User: This site on a MarR-family DNA-binding transcriptional regulator from Actinomycetes poses a mixed chemical problem. Its helices are rich in arginine, which calls for acids, yet the target has acids of its own scattered among them. Nearby lie a loop full of prolines, some greasy leucine and phenylalanine side chains, and loop backbone that can still hydrogen-bond. The binder is a 94-residue minibinder whose two long helices cover most of the site. Every structure and every outcome we discuss is computed, and nothing has been measured.
The target sequence is: MSEPGINPPTTEALRELVAAAFEVRRAVLRRTGLTEAELRAIEHLSDTPSSPGDLARLLHLTTGAATGVVDRLEGRGHVERRPHPSDRRRMEVHLTASGHAEVDHQLAPMLDPLTRLDASLGEDERAVVLKFLHDAVEAFHELVDADG
The starting design is: SSSSNFDWANASASERLKYLEKQFEDNIKEMIKDFEEQVKRIIEDAADDDDDESEDDILAEIEAAAEQMIIEYIAESALYLLAAALVIRAARNQ

Co-folded model of the target and the binder:
């Protein structure tokens, strides 16, 4: 950085973006009535079906808390238990169609404006934006590594 | 929103620092409010007759909410401090 302090708008804009992203997450929790643990479970299960025991380990919950999370999500219709494909004595938790739709429904109001914003960029403008965002991510990774 | 109307280009260093501080403080207040609502919800869920959750189970769910709030706080404070430091450096180099 050859001129520190002259271009604080990019760092302020980045701070505002991060704050807005976290605000969206908190807004999802408010609208859905989900706890943080329930949202984390849904996010994981949308990608990977898992046993309740695996969820407990992945989400850093006790076994009792993970069972409660699964029970509440099942009561909402968002998940269901199915026999494990390789060991029928075990149960695996899957998102239902309702669970997938709930995730998609919560994201839809944001995706349209972001899609239009992306489409409004010219090819050169997009390249600059992508480079800046990628470099910012790398700068954060360097801070994490230096702390280790 | 109120943050989009701030005239950064014409603001003094002092005005920029106050703006950054206000934005950070408002975000932290909302984080705490949302965390308190999460704790209330977790406790209410545990009081239902579906399962008899232990204190350790309730604490584990609260810890998940607290962990998320701490992650958000650390990220926002790091970016706030960077932005503030750049304003201070620019003012010193005037």
Let's take the edits round by round, each compared with the best design so far, the parent. Round one makes two edits, N27->D and A60->E. Binder N27, in helix 1, only grazes target R15, A19 and R26. Binder A60, in helix 2, packs against target L61. What happens?

Model: The pair is predicted to diminish binding, so the starting design remains the parent. D27 does gain a salt bridge with target R15, and E60 rests on target L61 and T62, while binder Y19 loses its hydrogen bond to target E16. Perhaps a charged side chain suits greasy L61 poorly, but the two edits can't be separated.

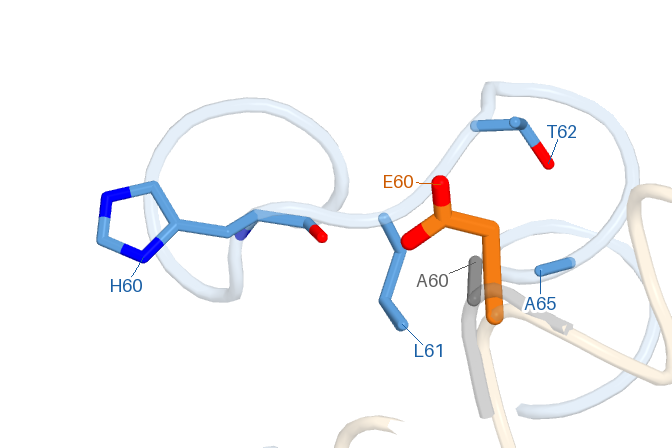
Close-up of A60->E, with the old side chain gray, the new one orange, and target H60, L61, T62 and A65 in blue. In every panel, a dashed line is a polar contact in that particular model; the text follows the consensus of the predictions, so the two can differ.

User: Next come E53->I, A60->R and E61->F. In the parent, loop residue E53 and helix 2 residue E61 each form a salt bridge with target R72, and A60 packs on target L61. Does the trio help?

Model: The modelled interface deteriorates, and the parent is kept. I53 finds no lasting partner on the target. R60 still lies on target L61, and F61 gains greasy contacts with target A37, L61 and V69. The likely cost is at target R72, a positive residue that loses two acidic partners at once, though the share of each edit is unknown.

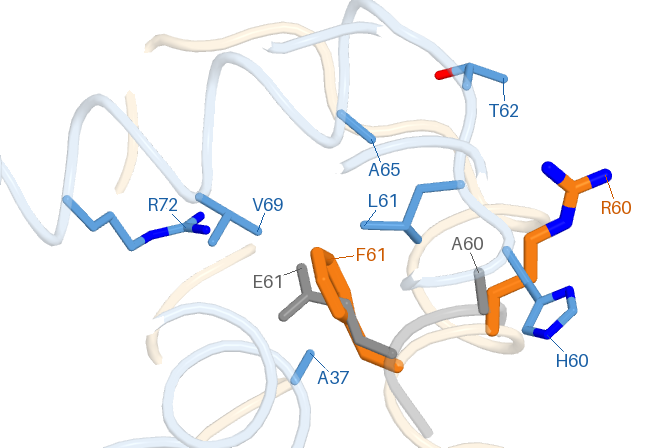
Close-up of E61->F and A60->R beside target A37, H60, L61, T62, A65, V69 and R72.

User: Now E30->W in helix 1 goes with E72->D in helix 2. Binder E30 merely brushes target R26. Binder E72 packs on target F22 and forms a salt bridge with R26. Is a shorter acid enough?

Model: The round scores far below the parent, which stays. The prediction no longer settles on one way of docking, so there are no new contacts to read. D72 keeps the negative charge but is shorter, which may weaken its reach to target R26. The bulky W30 could equally be responsible.

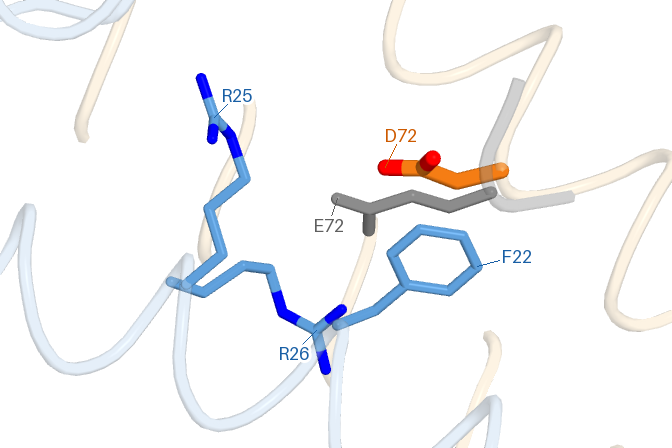
Close-up of E72->D, laid onto the parent's pose, with target F22, R25 and R26.

User: What if M31->R is combined with E72->G? Binder M31, in helix 1, has only a glancing contact with target R26, and E72 is the same residue that packs on F22 and pairs with R26.

Model: This is predicted to destabilize the complex strongly, and the parent is unchanged. Again the model offers no dependable placement. Both edits plausibly hurt at target R26: G72 removes the acid that pairs with it, and R31 brings another positive charge nearby.

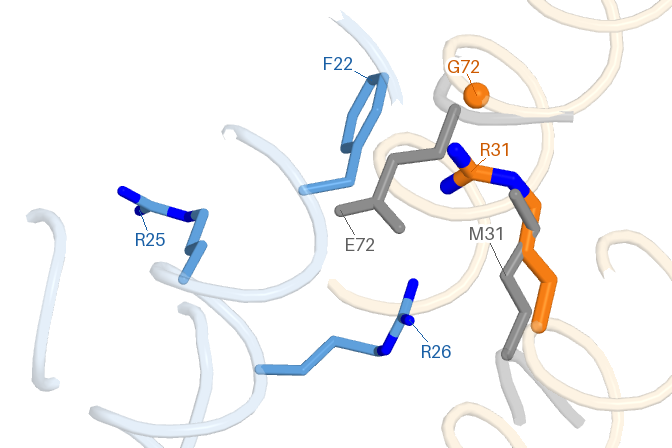
Close-up of E72->G and M31->R near target F22, R25 and R26.

User: Two more edits in helix 2: D57->E and A75->T. D57 hydrogen-bonds to target T62 and packs on target G64 and A65, while A75 packs on target F22. Both changes look mild.

Model: Even so, affinity is expected to be greatly reduced, and the parent holds. E57 still packs on target G64 and A65 but loses the hydrogen bond to T62, perhaps because the longer side chain fits less well there. T75 keeps its contact with F22. Elsewhere, binder W8 leaves target P9, R41 leaves T35, A60 leaves L61, and binder E61 comes close to target E38, an unfavorable pairing of like charges. Which edit starts this is unclear.

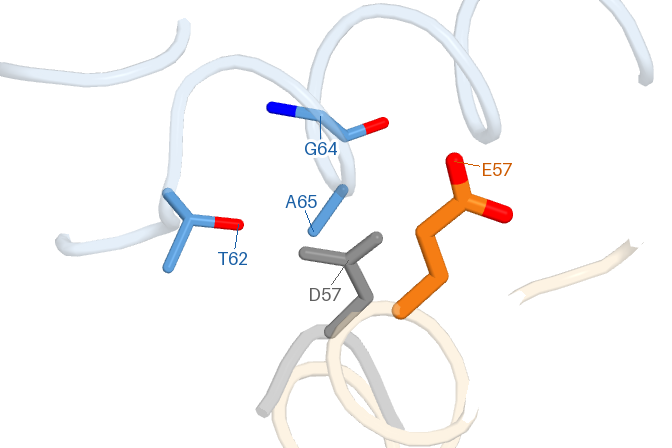
Close-up of D57->E with target T62, G64 and A65.

User: Then Y19->R in helix 1 and A90->S near the end of helix 2. Y19 hydrogen-bonds to target E16, and A90 has no steady contact. Can the tyrosine be replaced?

Model: Predicted binding is essentially unchanged, so the parent is not replaced. R19 has no steady contact with the target, and S90 just touches target G5 and I6. Binder Q23 picks up a hydrogen bond to target R15, while W8 loses its packing on target P8 and P9. The gains and losses may roughly cancel, and the Y19 hydrogen bond does not look essential.

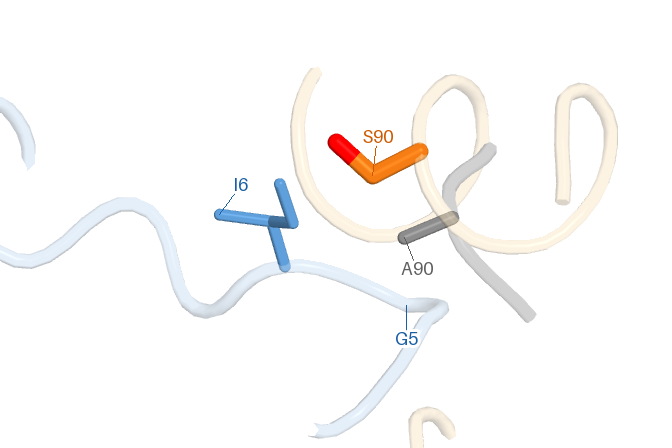
Close-up of A90->S with target G5 and I6.

User: The next pair is D34->E in helix 1 and E72->K in helix 2. D34 packs on target R26 and forms salt bridges with R26 and R30. E72 packs on F22 and pairs with R26.

Model: The modelled interface deteriorates badly, and the parent stays in place. No reliable pose emerges. K72 swaps a negative charge for a positive one facing target R26, so repulsion is a reasonable guess. The effect of the longer acid at position 34 can't be isolated.

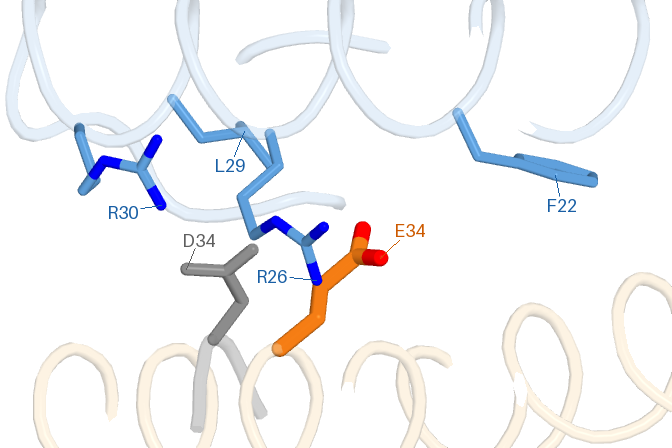
Close-up of D34->E with target F22, R26, L29 and R30.

User: How about A64->D with A83->L, both in helix 2? A64 lies at the edge of contact with target E36, R40 and L61, and A83 has no steady partner.

Model: Together they are expected to reduce affinity, so the parent is retained. On paper the new contacts look good: D64 forms a salt bridge with target R40, hydrogen-bonds to the backbone of A37 and packs on A37, R40 and L61, while L83 packs on target T11. But binder E67 loses its own salt bridge with R40, Q68 loses packing on R25, and A60 loses L61. D64 may simply be taking over an arginine that already had a partner.

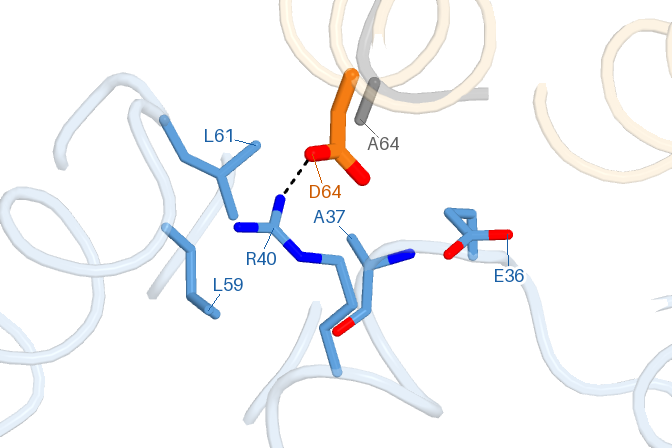
Close-up of A64->D with target E36, A37, R40, L59 and L61.

User: This round changes three helix 2 acids, E61->D, E67->M and E72->A. In the parent they form salt bridges with target R72, R40 and R26 respectively, and E72 also packs on F22.

Model: The result scores far below the parent, which carries on. The model can't place the binder with confidence. Two of the three acids are gone and the third is shortened, so weaker charge pairing with the target's arginines is the natural suspicion, without a verdict on any single edit.

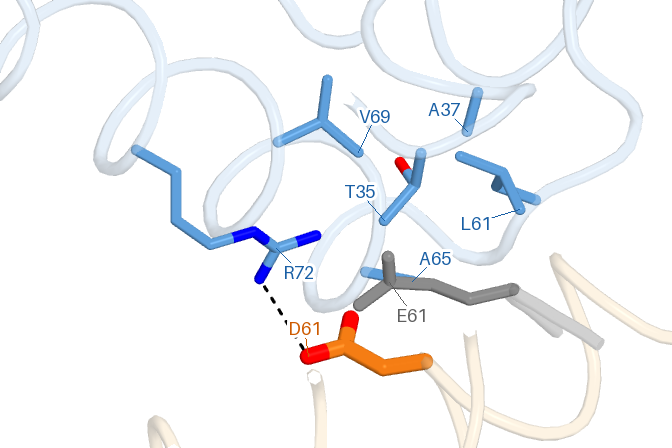
Close-up of E61->D with target T35, A37, L61, A65, V69 and R72.

User: Now Q38->L, D56->Q and A60->G. Helix 1 residue Q38 hydrogen-bonds to the backbone of target L34 and E36 and packs on T35. In helix 2, D56 skims target T62 and A60 packs on L61.

Model: These edits are predicted to diminish binding by a wide margin, leaving the parent as it was. The docking becomes uncertain. Leucine can't make the hydrogen bonds that Q38 gave the target's loop backbone, which is a plausible cause, though the other two edits may contribute.

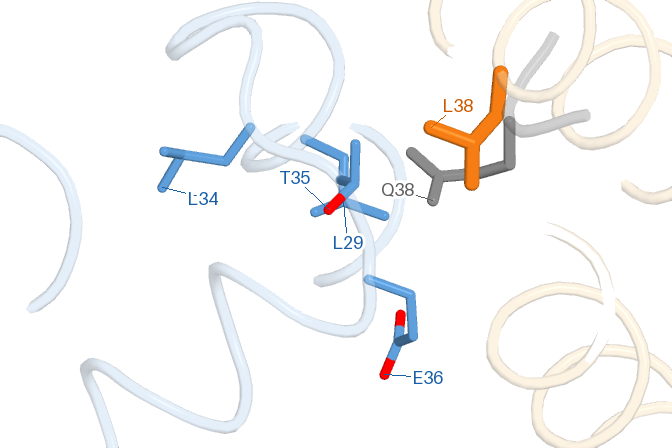
Close-up of Q38->L with target L29, L34, T35 and E36.

User: Next, M31->H, D51->R and E72->Q. M31 brushes target R26, loop residue D51 sits near the like-charged target D71, and E72 has its usual contacts with F22 and R26. Glutamine is close to glutamate in size.

Model: Yet the complex is predicted to be strongly destabilized, and the parent survives. This time the contacts can be read. Q72 still packs on F22 but has lost the salt bridge with R26; H31 hydrogen-bonds to R26 instead. R51 packs on target D71 but sits near the positive R72. Binder E67 and Q68 both let go of target R40. Losing the charge at position 72 is a likely factor, not a proven one.

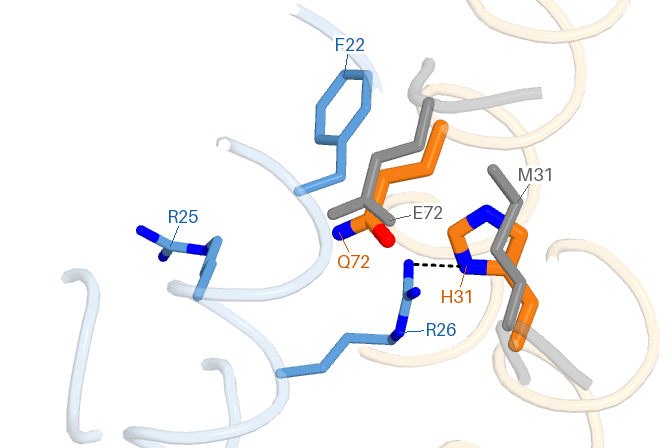
Close-up of E72->Q and M31->H with target F22, R25 and R26.

User: D57->N comes with E72->K. D57 hydrogen-bonds to target T62 and packs on G64 and A65; E72 packs on F22 and pairs with R26.

Model: Affinity is expected to drop sharply, so the parent stands. The predicted pose falls apart, and no contacts can be trusted. A lysine facing target R26 is again a likely problem, and it hides whatever N57 does by itself.

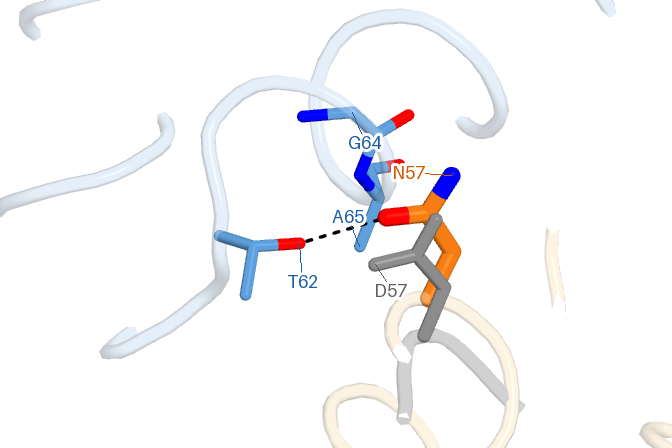
Close-up of D57->N with target T62, G64 and A65.

User: Back in helix 1, Y19->H joins F24->L. Y19 hydrogen-bonds to target E16, and F24 has no steady contact with the target.

Model: The round scores level with the parent, which is kept. Neither H19 nor L24 holds on to the target, while binder Q23 gains a hydrogen bond to R15. As with R19, losing the tyrosine's bond to E16 appears to cost little.

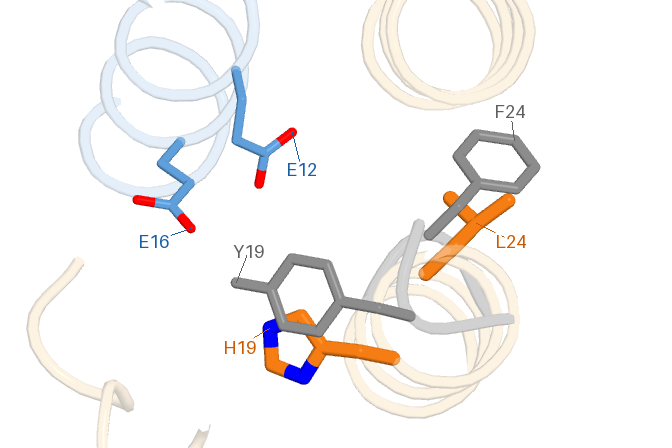
Close-up of Y19->H and F24->L with target E12 and E16.

User: Y19->G, I42->D and E72->W are made together. Y19 bonds to E16, helix 1 residue I42 packs on target T35, and E72 packs on F22 and pairs with R26.

Model: The modelled interface deteriorates severely; no change to the parent. The binder again lacks a trustworthy placement. W72 could offer an aromatic surface to F22, but it can't supply the negative charge that R26 had. D42 and G19 cloud the picture, so this remains an inference.

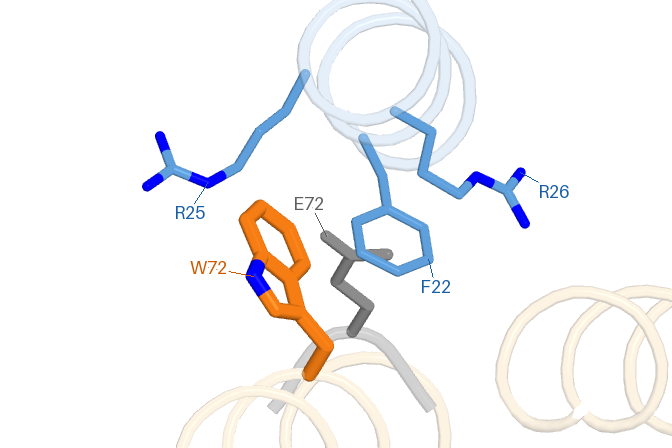
Close-up of E72->W with target F22, R25 and R26.

User: Now Q23->R, D45->Y and A83->G. Q23 hardly meets target R15. D45, in helix 1, forms a salt bridge with target R72 and packs on it, but also sits near the like-charged E38. A83 has no steady contact.

Model: This round is predicted to boost binding, and the triple variant becomes the parent. Y45 hydrogen-bonds to the backbone of target G33 and to R76, and packs on T35 and R72. Binder E61 adds a hydrogen bond to T35. R23 lies near the like-charged R15, and G83 touches nothing steadily. Y45 may help by replacing an acid near E38 with a larger, uncharged side chain that can both pack and hydrogen-bond, though the three edits were not tested apart.

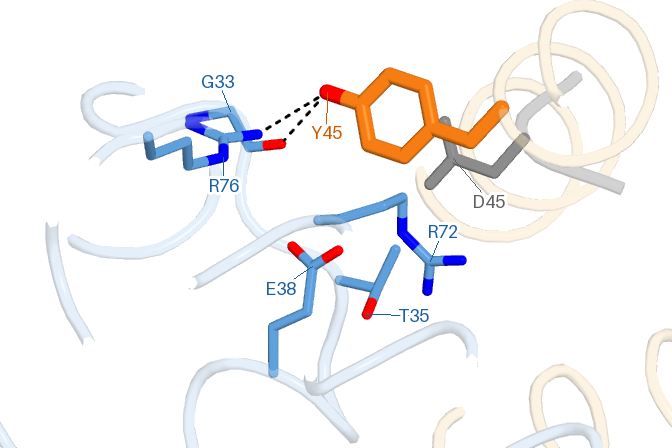
Close-up of D45->Y with target G33, T35, E38, R72 and R76.

User: On that new parent, S4->A in the leading loop is paired with L82->A in helix 2. S4 has no steady contact, and L82 barely reaches target F140.

Model: The complex is predicted to be stabilized further, so this becomes the parent. A82 packs on target T11, binder G83 makes a backbone hydrogen bond to T11, and L79 packs on F140. A smaller side chain at 82 may allow a closer approach there. A4 still touches nothing, so its part is unexplained.

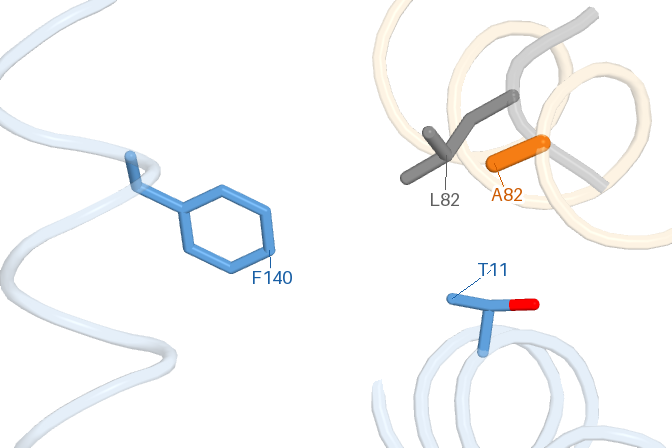
Close-up of L82->A with target T11 and F140.

User: Then M31->E and A82->G. M31 grazes target R26, and the recently introduced A82 packs on T11. An acid beside an arginine sounds sensible.

Model: It does, but the pair scores below the parent, which is retained. E31 forms the salt bridge with R26 and packs on it. G82, however, loses T11, binder W8 loses its contacts with target N7, and R16 loses its hydrogen bond to the backbone of G5. R26 already has acidic partners in D34 and E72, so one more may add little.

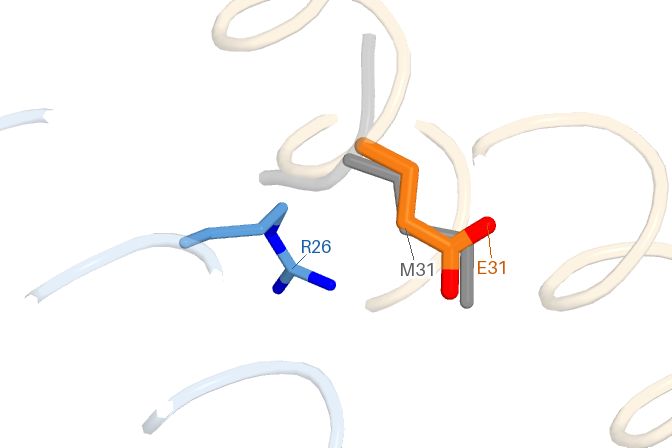
Close-up of M31->E with target R26.

User: And E30->S with A65->E? Binder E30 brushes target R26, and helix 2 residue A65 brushes target E36.

Model: Predicted binding diminishes, and the parent is unchanged. S30 still only brushes R26. E65 hydrogen-bonds to the backbone of target E36 and packs on it, but also sets two negative charges close together, a probable penalty. W8 and R16 again lose their hydrogen bonds to the backbone of N7 and G5.

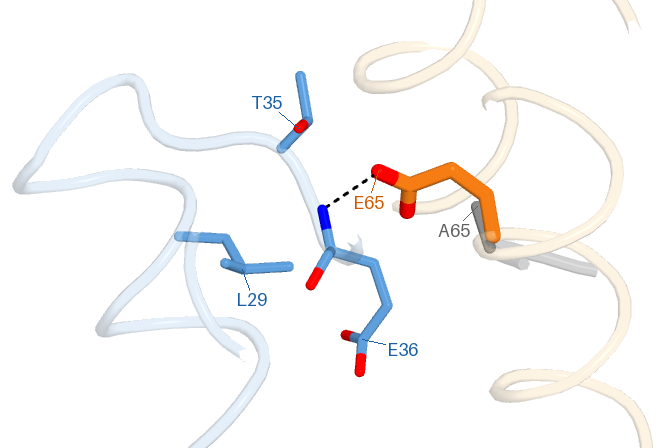
Close-up of A65->E with target L29, T35 and E36.

User: So which design comes out on top, and how does it differ from the start?

Model: The best is the parent carrying Q23->R, D45->Y, A83->G, S4->A and L82->A. It is predicted to bind far better than the starting design.
Its sequence is: SSSANFDWANASASERLKYLEKRFEDNIKEMIKDFEEQVKRIIEYAADDDDDESEDDILAEIEAAAEQMIIEYIAESALYLAGAALVIRAARNQ

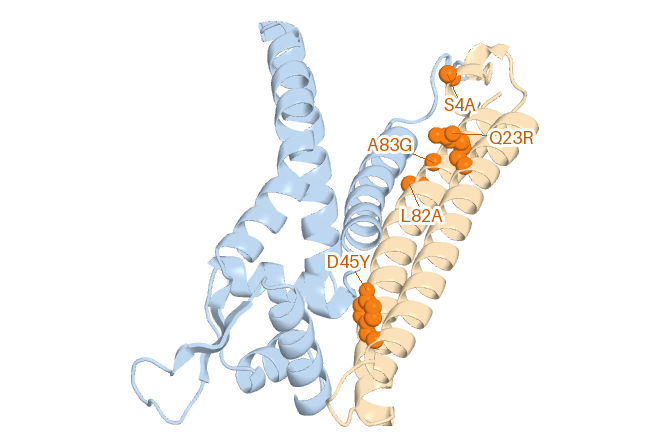
The whole final complex, with the target pale blue, the binder pale orange, and the side chains that differ from the start as orange spheres.

User: What does this target want from a binder?

Model: The predictions favor acids placed to meet its arginines: binder D34 and E72 at R26, E67 at R40, and D49, E53 and E61 at R72. Position 72 looks the most demanding. Every replacement tried there, whether shorter, neutral, positive, small or aromatic, came in a round that scored far lower, though always alongside other edits. D57 looks similarly particular, since neither E nor N did well in its company.

The 33-to-36 loop favors side chains that hydrogen-bond to its backbone, as Q38, R41 and Y45 do. Y45 also shows the appeal of an uncharged aromatic that can pack and hydrogen-bond near R72 and R76. Small apolar residues seem to suit helix 2 at A60 against L61, A75 against F22 and A82 against T11, while W8 covers the proline loop. Position 19 is forgiving, as R and H both left predicted binding about level.

What to avoid is a positive charge facing R26, an extra acid beside E36 or E38, and a new salt bridge that disturbs existing contacts. Since the edits came in groups, treat these as leads to test one at a time.